# Side-chain replacements in a nanobody against a response regulator receiver

The target was a response regulator receiver from Desulfurispirillum indicum: MEVEEILKNKSVLIVEDEPLTRQMLARILSFRVGEVIVAANGKEGLELFHSRNPDIILSDLEMPVMNGADMIRAIRQVSPDKPIVVITAFDDDEHLACEADCVLVKPIFKKELLGVLAAVAQKL

The starting binder was a nanobody: QVQLVESGGGSVQAGGSLRLSCAASGSFVLIHVFGWFRQAPGKEREGVAALITASGRTYYADSVKGRFTVSLDNAKNTVYLQMNSLKPEDTALYYCAAGLMPLDDPLDPSLYDYWGQGTQVTVSA

Here is the predicted structure of the unmutated complex.
């Protein structure tokens, strides 16, 4: 099944504290997925996870208020199989231990991002 | 939103030169890459050249390398394609495109987010 076909009916929650990056990701994904939901921090992300039940979560790890690792841990307590992709500036063991399904190290390339999102969506 | 308007197309004899322009307007601060593409009748759109805005790094199709140069004027928000030593095989509708994030292949048209309407280039023998 093609990446575009997999994603076209999926909702994606983007959790990213930097406004321009959040806007860019939302714009790019809006061309490819069925719904884009945005959050500016881990607390807002967790709230939207509960209220909107997104199909896929795409989160930065390093955020103020509630970091991505803490948000993911909370999500995993109630939804162990939720597809989660994380973005990080560092490829070390501390970031890889966040229990995400996939970790992308910056800079993020478009085809790789879309491919990873489709892959984690299919693991359900 | 990003709008792209190409200009500078036209007819020229083989061996001649043309310079295409693509004026970008809107939220261009989000543009990470510009690309030039072309499509001849009955053929698929193919990558010609690309430029990464932050680094200035450029990419070229083998068929145009050494003859075409892509450049960016940040002050005018305009990307250019200088086409020298033109051949009849360069005849096509030329498109400007913009990508909002780093692309795995800057010459892959399927990865670009915004497109211009195109400008015709015709090279006669």
């Amino acid at each position: 099944m093609e990446v575009e076909e997999i994603l076209k009916n999926k909702s994606v929650l983007i959790v990213e504290d930097e406004p321009l990056t959040r806007q860019m990701l939302a714009r790019i994904l809006s061309f490819r997925v069925g719904e884009v939901i945005v959050a500016a921090n881990g607390k807002e992300g967790l709230e939207l996870f509960h209220s909107r039940n997104p199909d896929i979560i795409l989160s930065d790890l390093e955020m103020p208020v509630m970091n991505g690792a803490d948000m993911i841990r909370a999500i995993r307590q109630v939804s162990p199989d939720k597809p989660i992709v994380v973005i990080t500036a560092f490829d070390d063991d501390e970031h890889l231990a966040c229990e995400a399904d996939c970790v992308l190290v910056k800079p993020i390339f478009k085809k790789e991002l879309l491919g990873v999102l489709a892959a984690v969506a299919q693991k359900l | 939103q990003v709008q792209l308007v190409e200009s500078g197309g036209g007819s020229v004899q083989a061996g001649g030169s043309l310079r295409l322009s693509c004026a970008a307007s809107g939220s261009f601060v989000l543009i990470h890459v510009f690309g030039w593409f072309r499509q001849a009748p009955g053929k698929e759109r193919e990558g010609v050249a690309a430029l990464i805005t932050a680094s200035g790094r450029t990419y070229y199709a083998d068929s145009v390398k050494g003859r075409f140069t892509v450049s960016l004027d940040n002050a005018k928000n305009t990307v250019y394609l200088q086409m020298n030593s033109l051949k009849p095989e360069d005849t096509a509708l030329y498109y400007c495109a913009a990508g909002l994030m780093p692309l795995d292949d800057p010459l892959d048209p399927s990865l670009y987010d915004y497109w211009g309407q195109g400008t015709q280039v015709t090279v006669s023998a």

Residues are numbered sequentially along each chain, not by an antibody convention, and belong to the binder unless assigned to the target. All structures and effects on binding came from computation rather than experiment.

The target site combined helical residues, including hydrophobic M24, I28, F31 and L113 and basic R27, R32, K110 and K111, with a loop carrying P107, I108 and F109. The starting nanobody, the first running best, engaged it through CDR3.

## 1. Y112->L

Following Y112->L, the nanobody was predicted to bind far less tightly. Y112 had only grazed target K110, yet the variant could not be placed reliably on the target. So marginal a contact did not explain the loss; the ring may have supported the shape of CDR3. Y112 stayed.

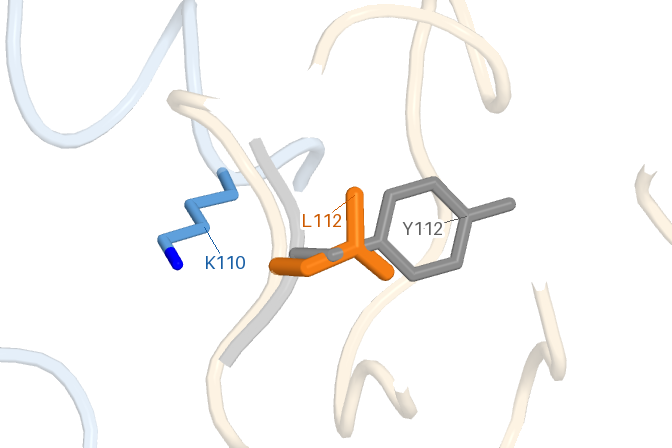
Y112->L near target K110, with the old side chain gray, the new one orange and the target blue. Here and below, any dashes link polar atoms that lie close in one sampled model; a bond that most other predictions lack is treated as absent in the text.

## 2. L100->W + M101->A + L103->F

The computed outcome of L100->W + M101->A + L103->F was a large loss of binding. L100 had rested against target R27 and I28, L103 against target K110, and M101 among target M24, I28, I108, F109, K110 and L113. No dependable complex emerged, and the set was dropped. Alanine may have left a cavity, or the rings may have crowded the site.

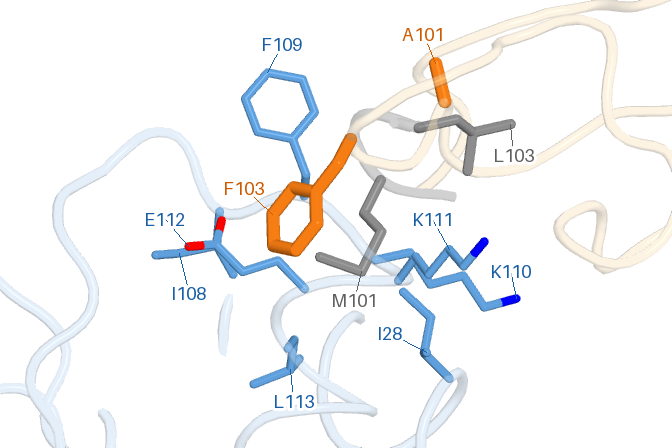
M101->A + L103->F laid onto the earlier pose, with target I28, F109, K110 and L113.

## 3. D104->W

In the D104->W variant, predicted recognition was far poorer than in the running best. D104 had touched target F109 and K111 and hydrogen-bonded to the target backbone at K110, K111 and E112. Tryptophan cannot accept such bonds, which may explain why no convincing binding mode was found. D104 remained.

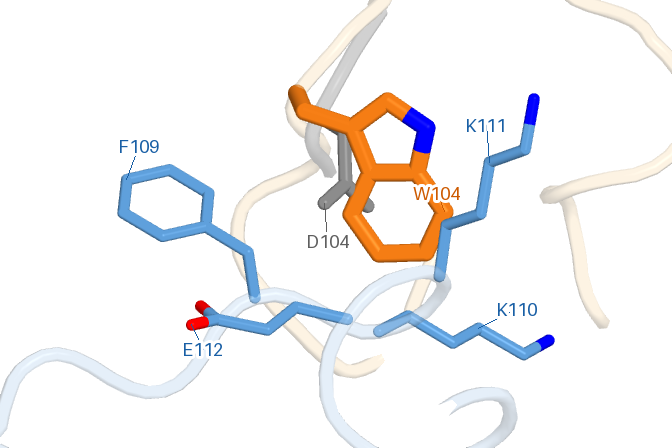
D104->W laid onto the earlier pose, with target F109, K110, K111 and E112.

## 4. G99->D + P102->L + L111->E

In the calculations, G99->D + P102->L + L111->E appeared to boost binding. Where G99 had made no lasting contact, D99 formed a salt bridge with target K110. L102 kept the contact with target F109 and the backbone hydrogen bond to target K110, and also reached target P107. E111 preserved leucine's contacts and added a salt bridge to target K111.

Elsewhere, D113 gained a salt bridge to target R32, while L100 lost target I28, M101 lost target F109, and D104 lost its bond to the target K111 backbone. Better charge pairing plausibly outweighed these losses, although no replacement was tested alone. This variant became the running best.

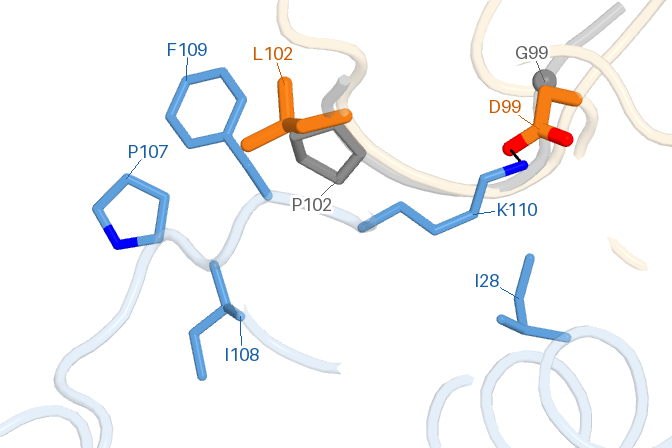
G99->D + P102->L with target P107, F109 and K110.

## 5. Y114->R

Following Y114->R, the binder was expected to hold the target far less tightly. Y114 had lain against target F31, and the variant had no trustworthy placement. Arginine removed an aromatic partner and brought positive charge toward a basic site, either of which could have hurt. Y114 was kept.

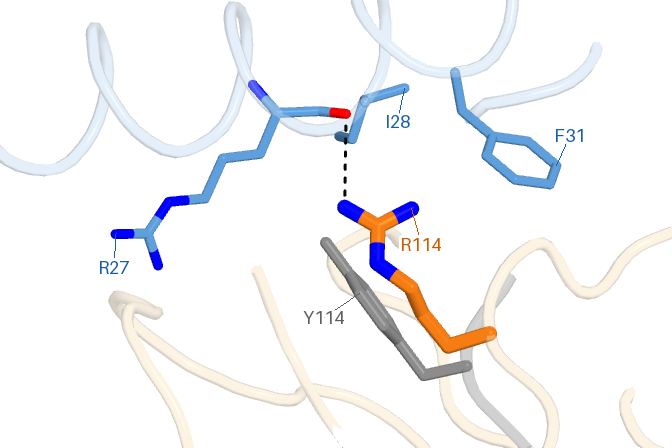
Y114->R with target R27, I28 and F31.

## 6. D104->Y

The outcome of D104->Y was a predicted loss of binding. In the running best, D104 only brushed target F109 and K111, whereas tyrosine packed against both. Added contact was therefore not enough. Together with the tryptophan result, this suggested that a small acid suited the position better than a ring, and D104 stayed.

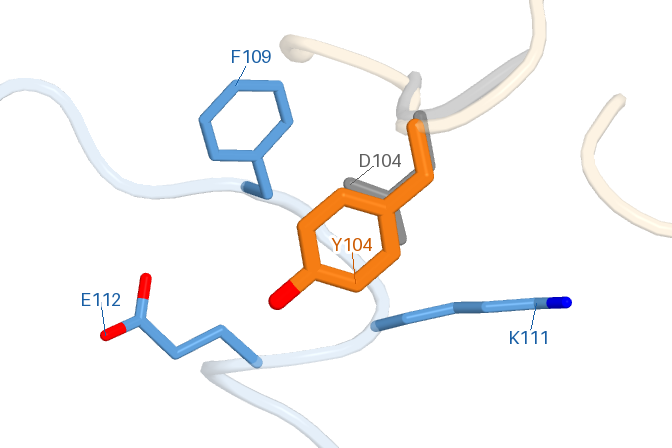
D104->Y with target F109, K111 and E112.

## 7. F34->V

In the F34->V variant, modelled recognition improved over the running best. Neither side chain at this CDR1 position made steady contact with the target, but V29 now met target L20, and L30 met target L20 and Q23. The smaller residue probably acted indirectly, letting CDR1 settle against the target helix. V34 was carried forward.

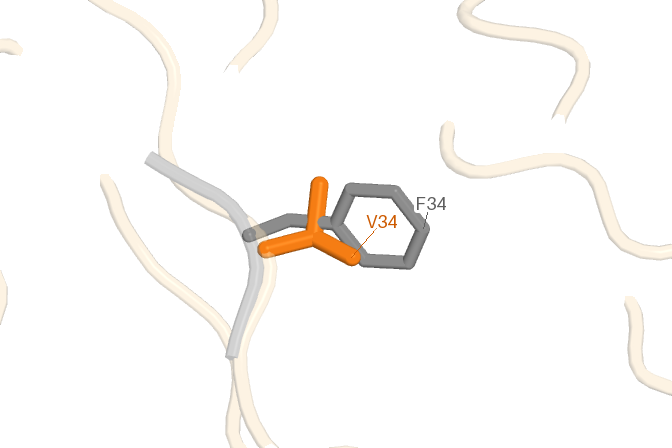
F34->V, with no target residue close enough to be drawn.

## 8. M101->L

According to the model, M101->L appeared to compromise binding. Leucine kept the contacts with target M24 and K110 and gained target I28, but lost target I108 and L113. Methionine's longer, unbranched chain seemed better able to span this hydrophobic patch, and it was retained.

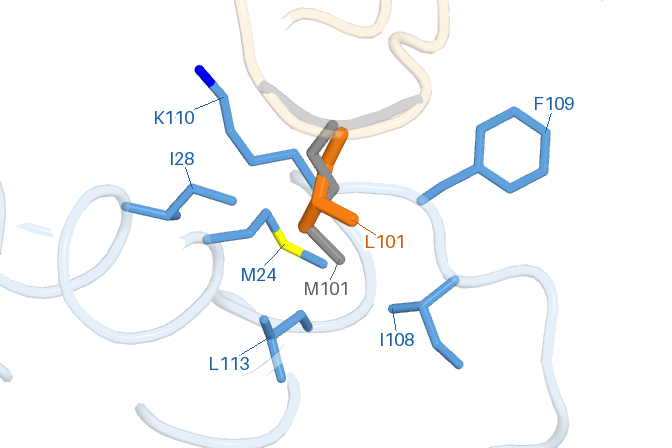
M101->L with target M24, I28, I108, K110 and L113.

## 9. T53->I + S55->D + P106->D

Following T53->I + S55->D + P106->D, the nanobody was predicted to bind more tightly. Positions 53 and 55 in CDR2 and 106 in CDR3 had no persistent target contact before or after, so contacts did not explain the gain. Added negative charge may have favored the basic site from a distance. All three replacements entered the running best.

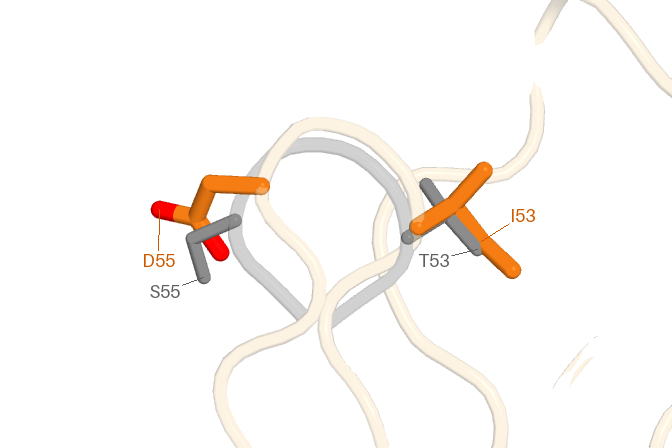
T53->I + S55->D, with no target residue near enough to be shown.

## 10. L100->S + M101->E + D108->Q

The modelled outcome of L100->S + M101->E + D108->Q was a steep loss of binding. L100 and M101 had covered target I28 and its neighbors, while D108 had no steady partner on the target. Polar side chains probably suited that hydrophobic surface poorly, but the variant gave no reliable structure to confirm this and was discarded.

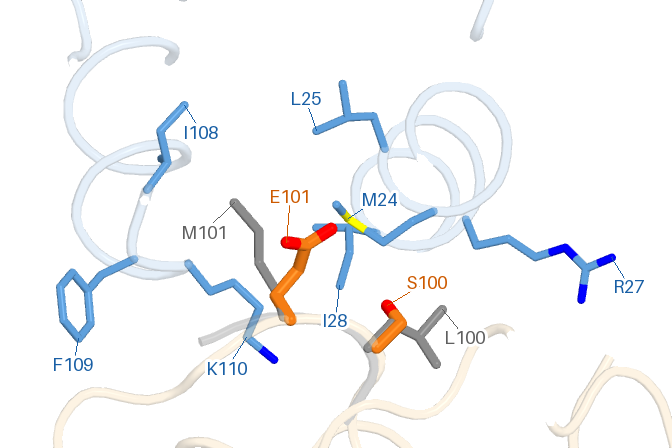
L100->S + M101->E laid onto the earlier pose, with target M24, R27, I28 and I108.

## 11. Y114->Q

In the Y114->Q variant, computed recognition was much poorer. Glutamine still touched target F31, while D104 gained contact with target K111 and V29 lost target L20. As with arginine, a flexible polar chain seemed a poor substitute for a ring against phenylalanine. Tyrosine remained.

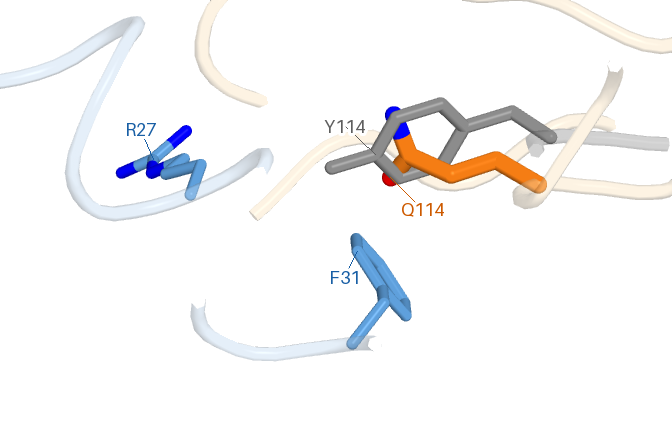
Y114->Q with target R27 and F31.

## 12. L30->R + D99->N + L100->M

In the prediction, L30->R + D99->N + L100->M appeared to compromise binding severely. L30 had lain against target L20, Q23 and R27, D99 had paired with target K110, and L100 had covered target R27 and I28. The new contacts were uncertain, but neutralizing an acid and adding a base may both have worsened the charge match. None was kept.

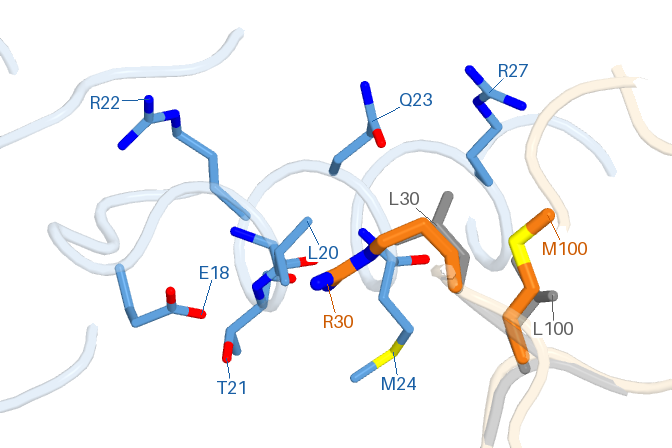
L30->R + L100->M laid onto the earlier pose, with target L20, Q23, M24 and R27.

## 13. L100->F + D113->G + Y114->W

Following L100->F + D113->G + Y114->W, far weaker binding was predicted. D113 had formed salt bridges with target R32 and K110 and, like Y114, touched target F31. Glycine could not supply those bridges, and the larger residues at 100 and 114 may have fitted badly. No credible complex resulted, and the running best stood.

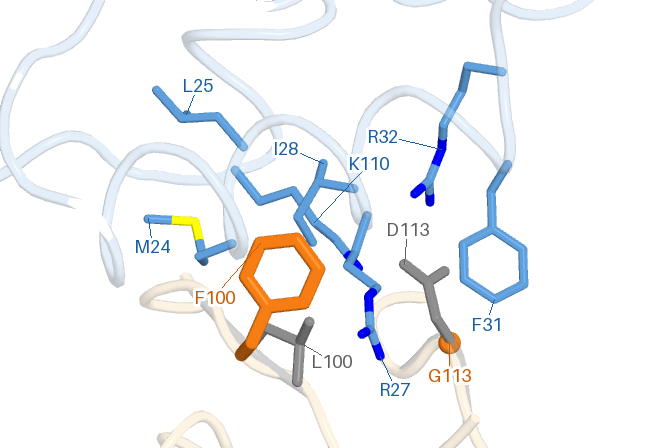
L100->F + D113->G laid onto the earlier pose, with target R27, I28, F31, R32 and K110.

## 14. D113->Y

The outcome of D113->Y was a large computed loss of binding. Although a ring might have suited target F31, the variant could not be positioned with confidence. Losing the charge shared by target R32 and K110 was a likely cause, perhaps compounded by bulk. D113 stayed.

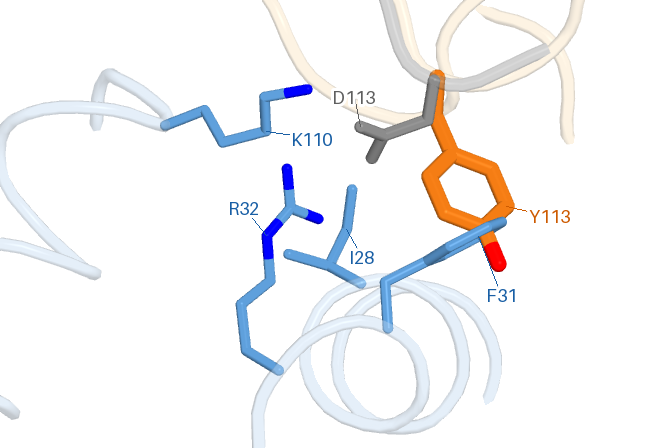
D113->Y laid onto the earlier pose, with target I28, F31, R32 and K110.

## 15. L30->F + D113->T + Y114->V

In the L30->F + D113->T + Y114->V variant, predicted recognition fell far below that of the running best. The replacements enlarged the residue facing target L20, removed the acid bridging target R32 and K110, and took away the ring beside target F31. Their effects could not be separated, the binding mode was unresolved, and the set was dropped.

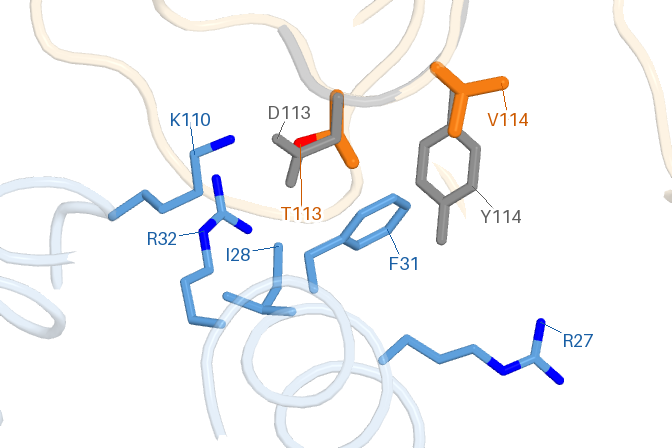
D113->T + Y114->V laid onto the earlier pose, with target F31, R32 and K110.

## 16. D113->S

As modelled, D113->S appeared to weaken binding greatly. Serine still touched target F31 and hydrogen-bonded to target K110, and D104 gained contact with target K111, but the salt bridges from position 113 were gone. Since a small polar residue also fared badly, charge seemed to be the requirement. Aspartate was retained.

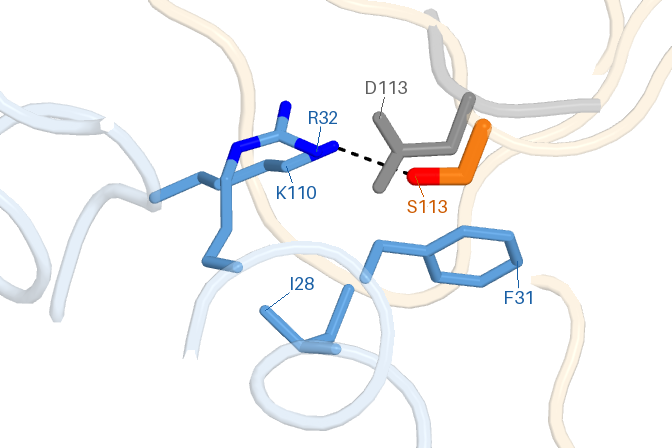
D113->S with target I28, F31, R32 and K110.

## 17. D99->R + L100->I + L103->F

Following D99->R + L100->I + L103->F, the nanobody was expected to bind far less tightly. Arginine reversed the charge facing target K110, while the other replacements reshaped side chains that had met target R27, I28 and K110. Repulsion was plausible but not isolated, and no secure placement was found. The variant was set aside.

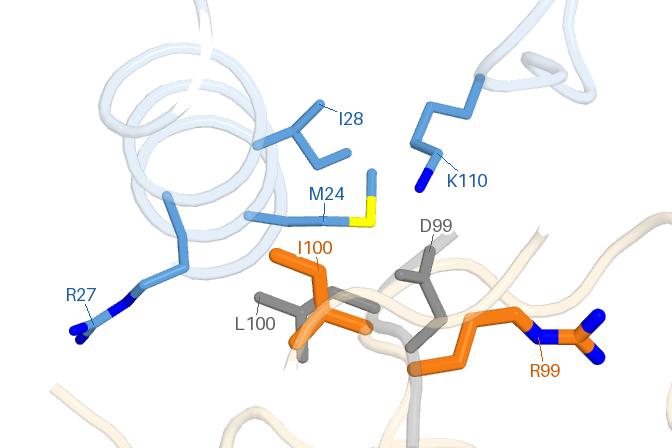
D99->R + L100->I laid onto the earlier pose, with target M24, R27, I28 and K110.

## What the target wants from a binder

The best design overall was variant 9: QVQLVESGGGSVQAGGSLRLSCAASGSFVLIHVVGWFRQAPGKEREGVAALIIADGRTYYADSVKGRFTVSLDNAKNTVYLQMNSLKPEDTALYYCAADLMLLDDDLDPSEYDYWGQGTQVTVSA

It carried F34->V + T53->I + S55->D + G99->D + P102->L + P106->D + L111->E and was predicted to bind far better than the start, through a confidently modelled interface.

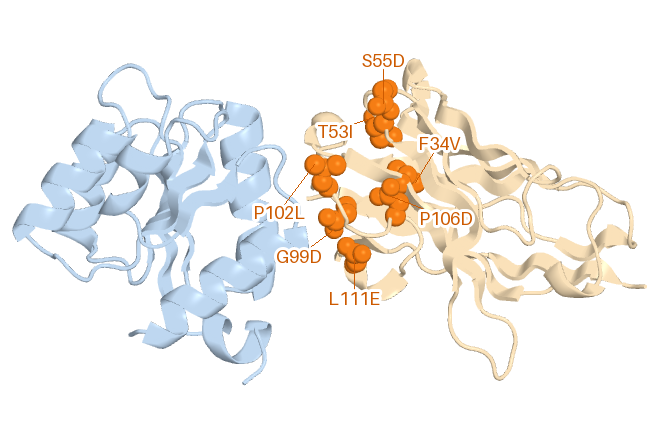
The final complex, with the target pale blue, the binder pale orange and side chains that differ from the start as orange spheres.

The predictions favored a hydrophobic CDR3 center flanked by acids. L100 covered target R27 and I28, a long, flexible M101 reached target M24, I28, I108 and L113, and an aromatic Y114 met target F31. L102 lay against target P107 and F109, and L103 against target K110. D113, bridging target R32 and K110, was the best-supported charge requirement. D99 also paired with target K110, whereas E111 kept its backbone bond to that lysine but not its salt bridge to target K111.

A smaller residue at 34 was also favored, apparently by bringing in CDR1: in the final model, V29 and L30 rested on target L20, and S27 hydrogen-bonded to target R27. The predictions argued against neutralizing D113, shortening M101, placing rings at 104 or removing them from 112 and 114. Less certainly, they also disfavored new arginines facing this already basic site.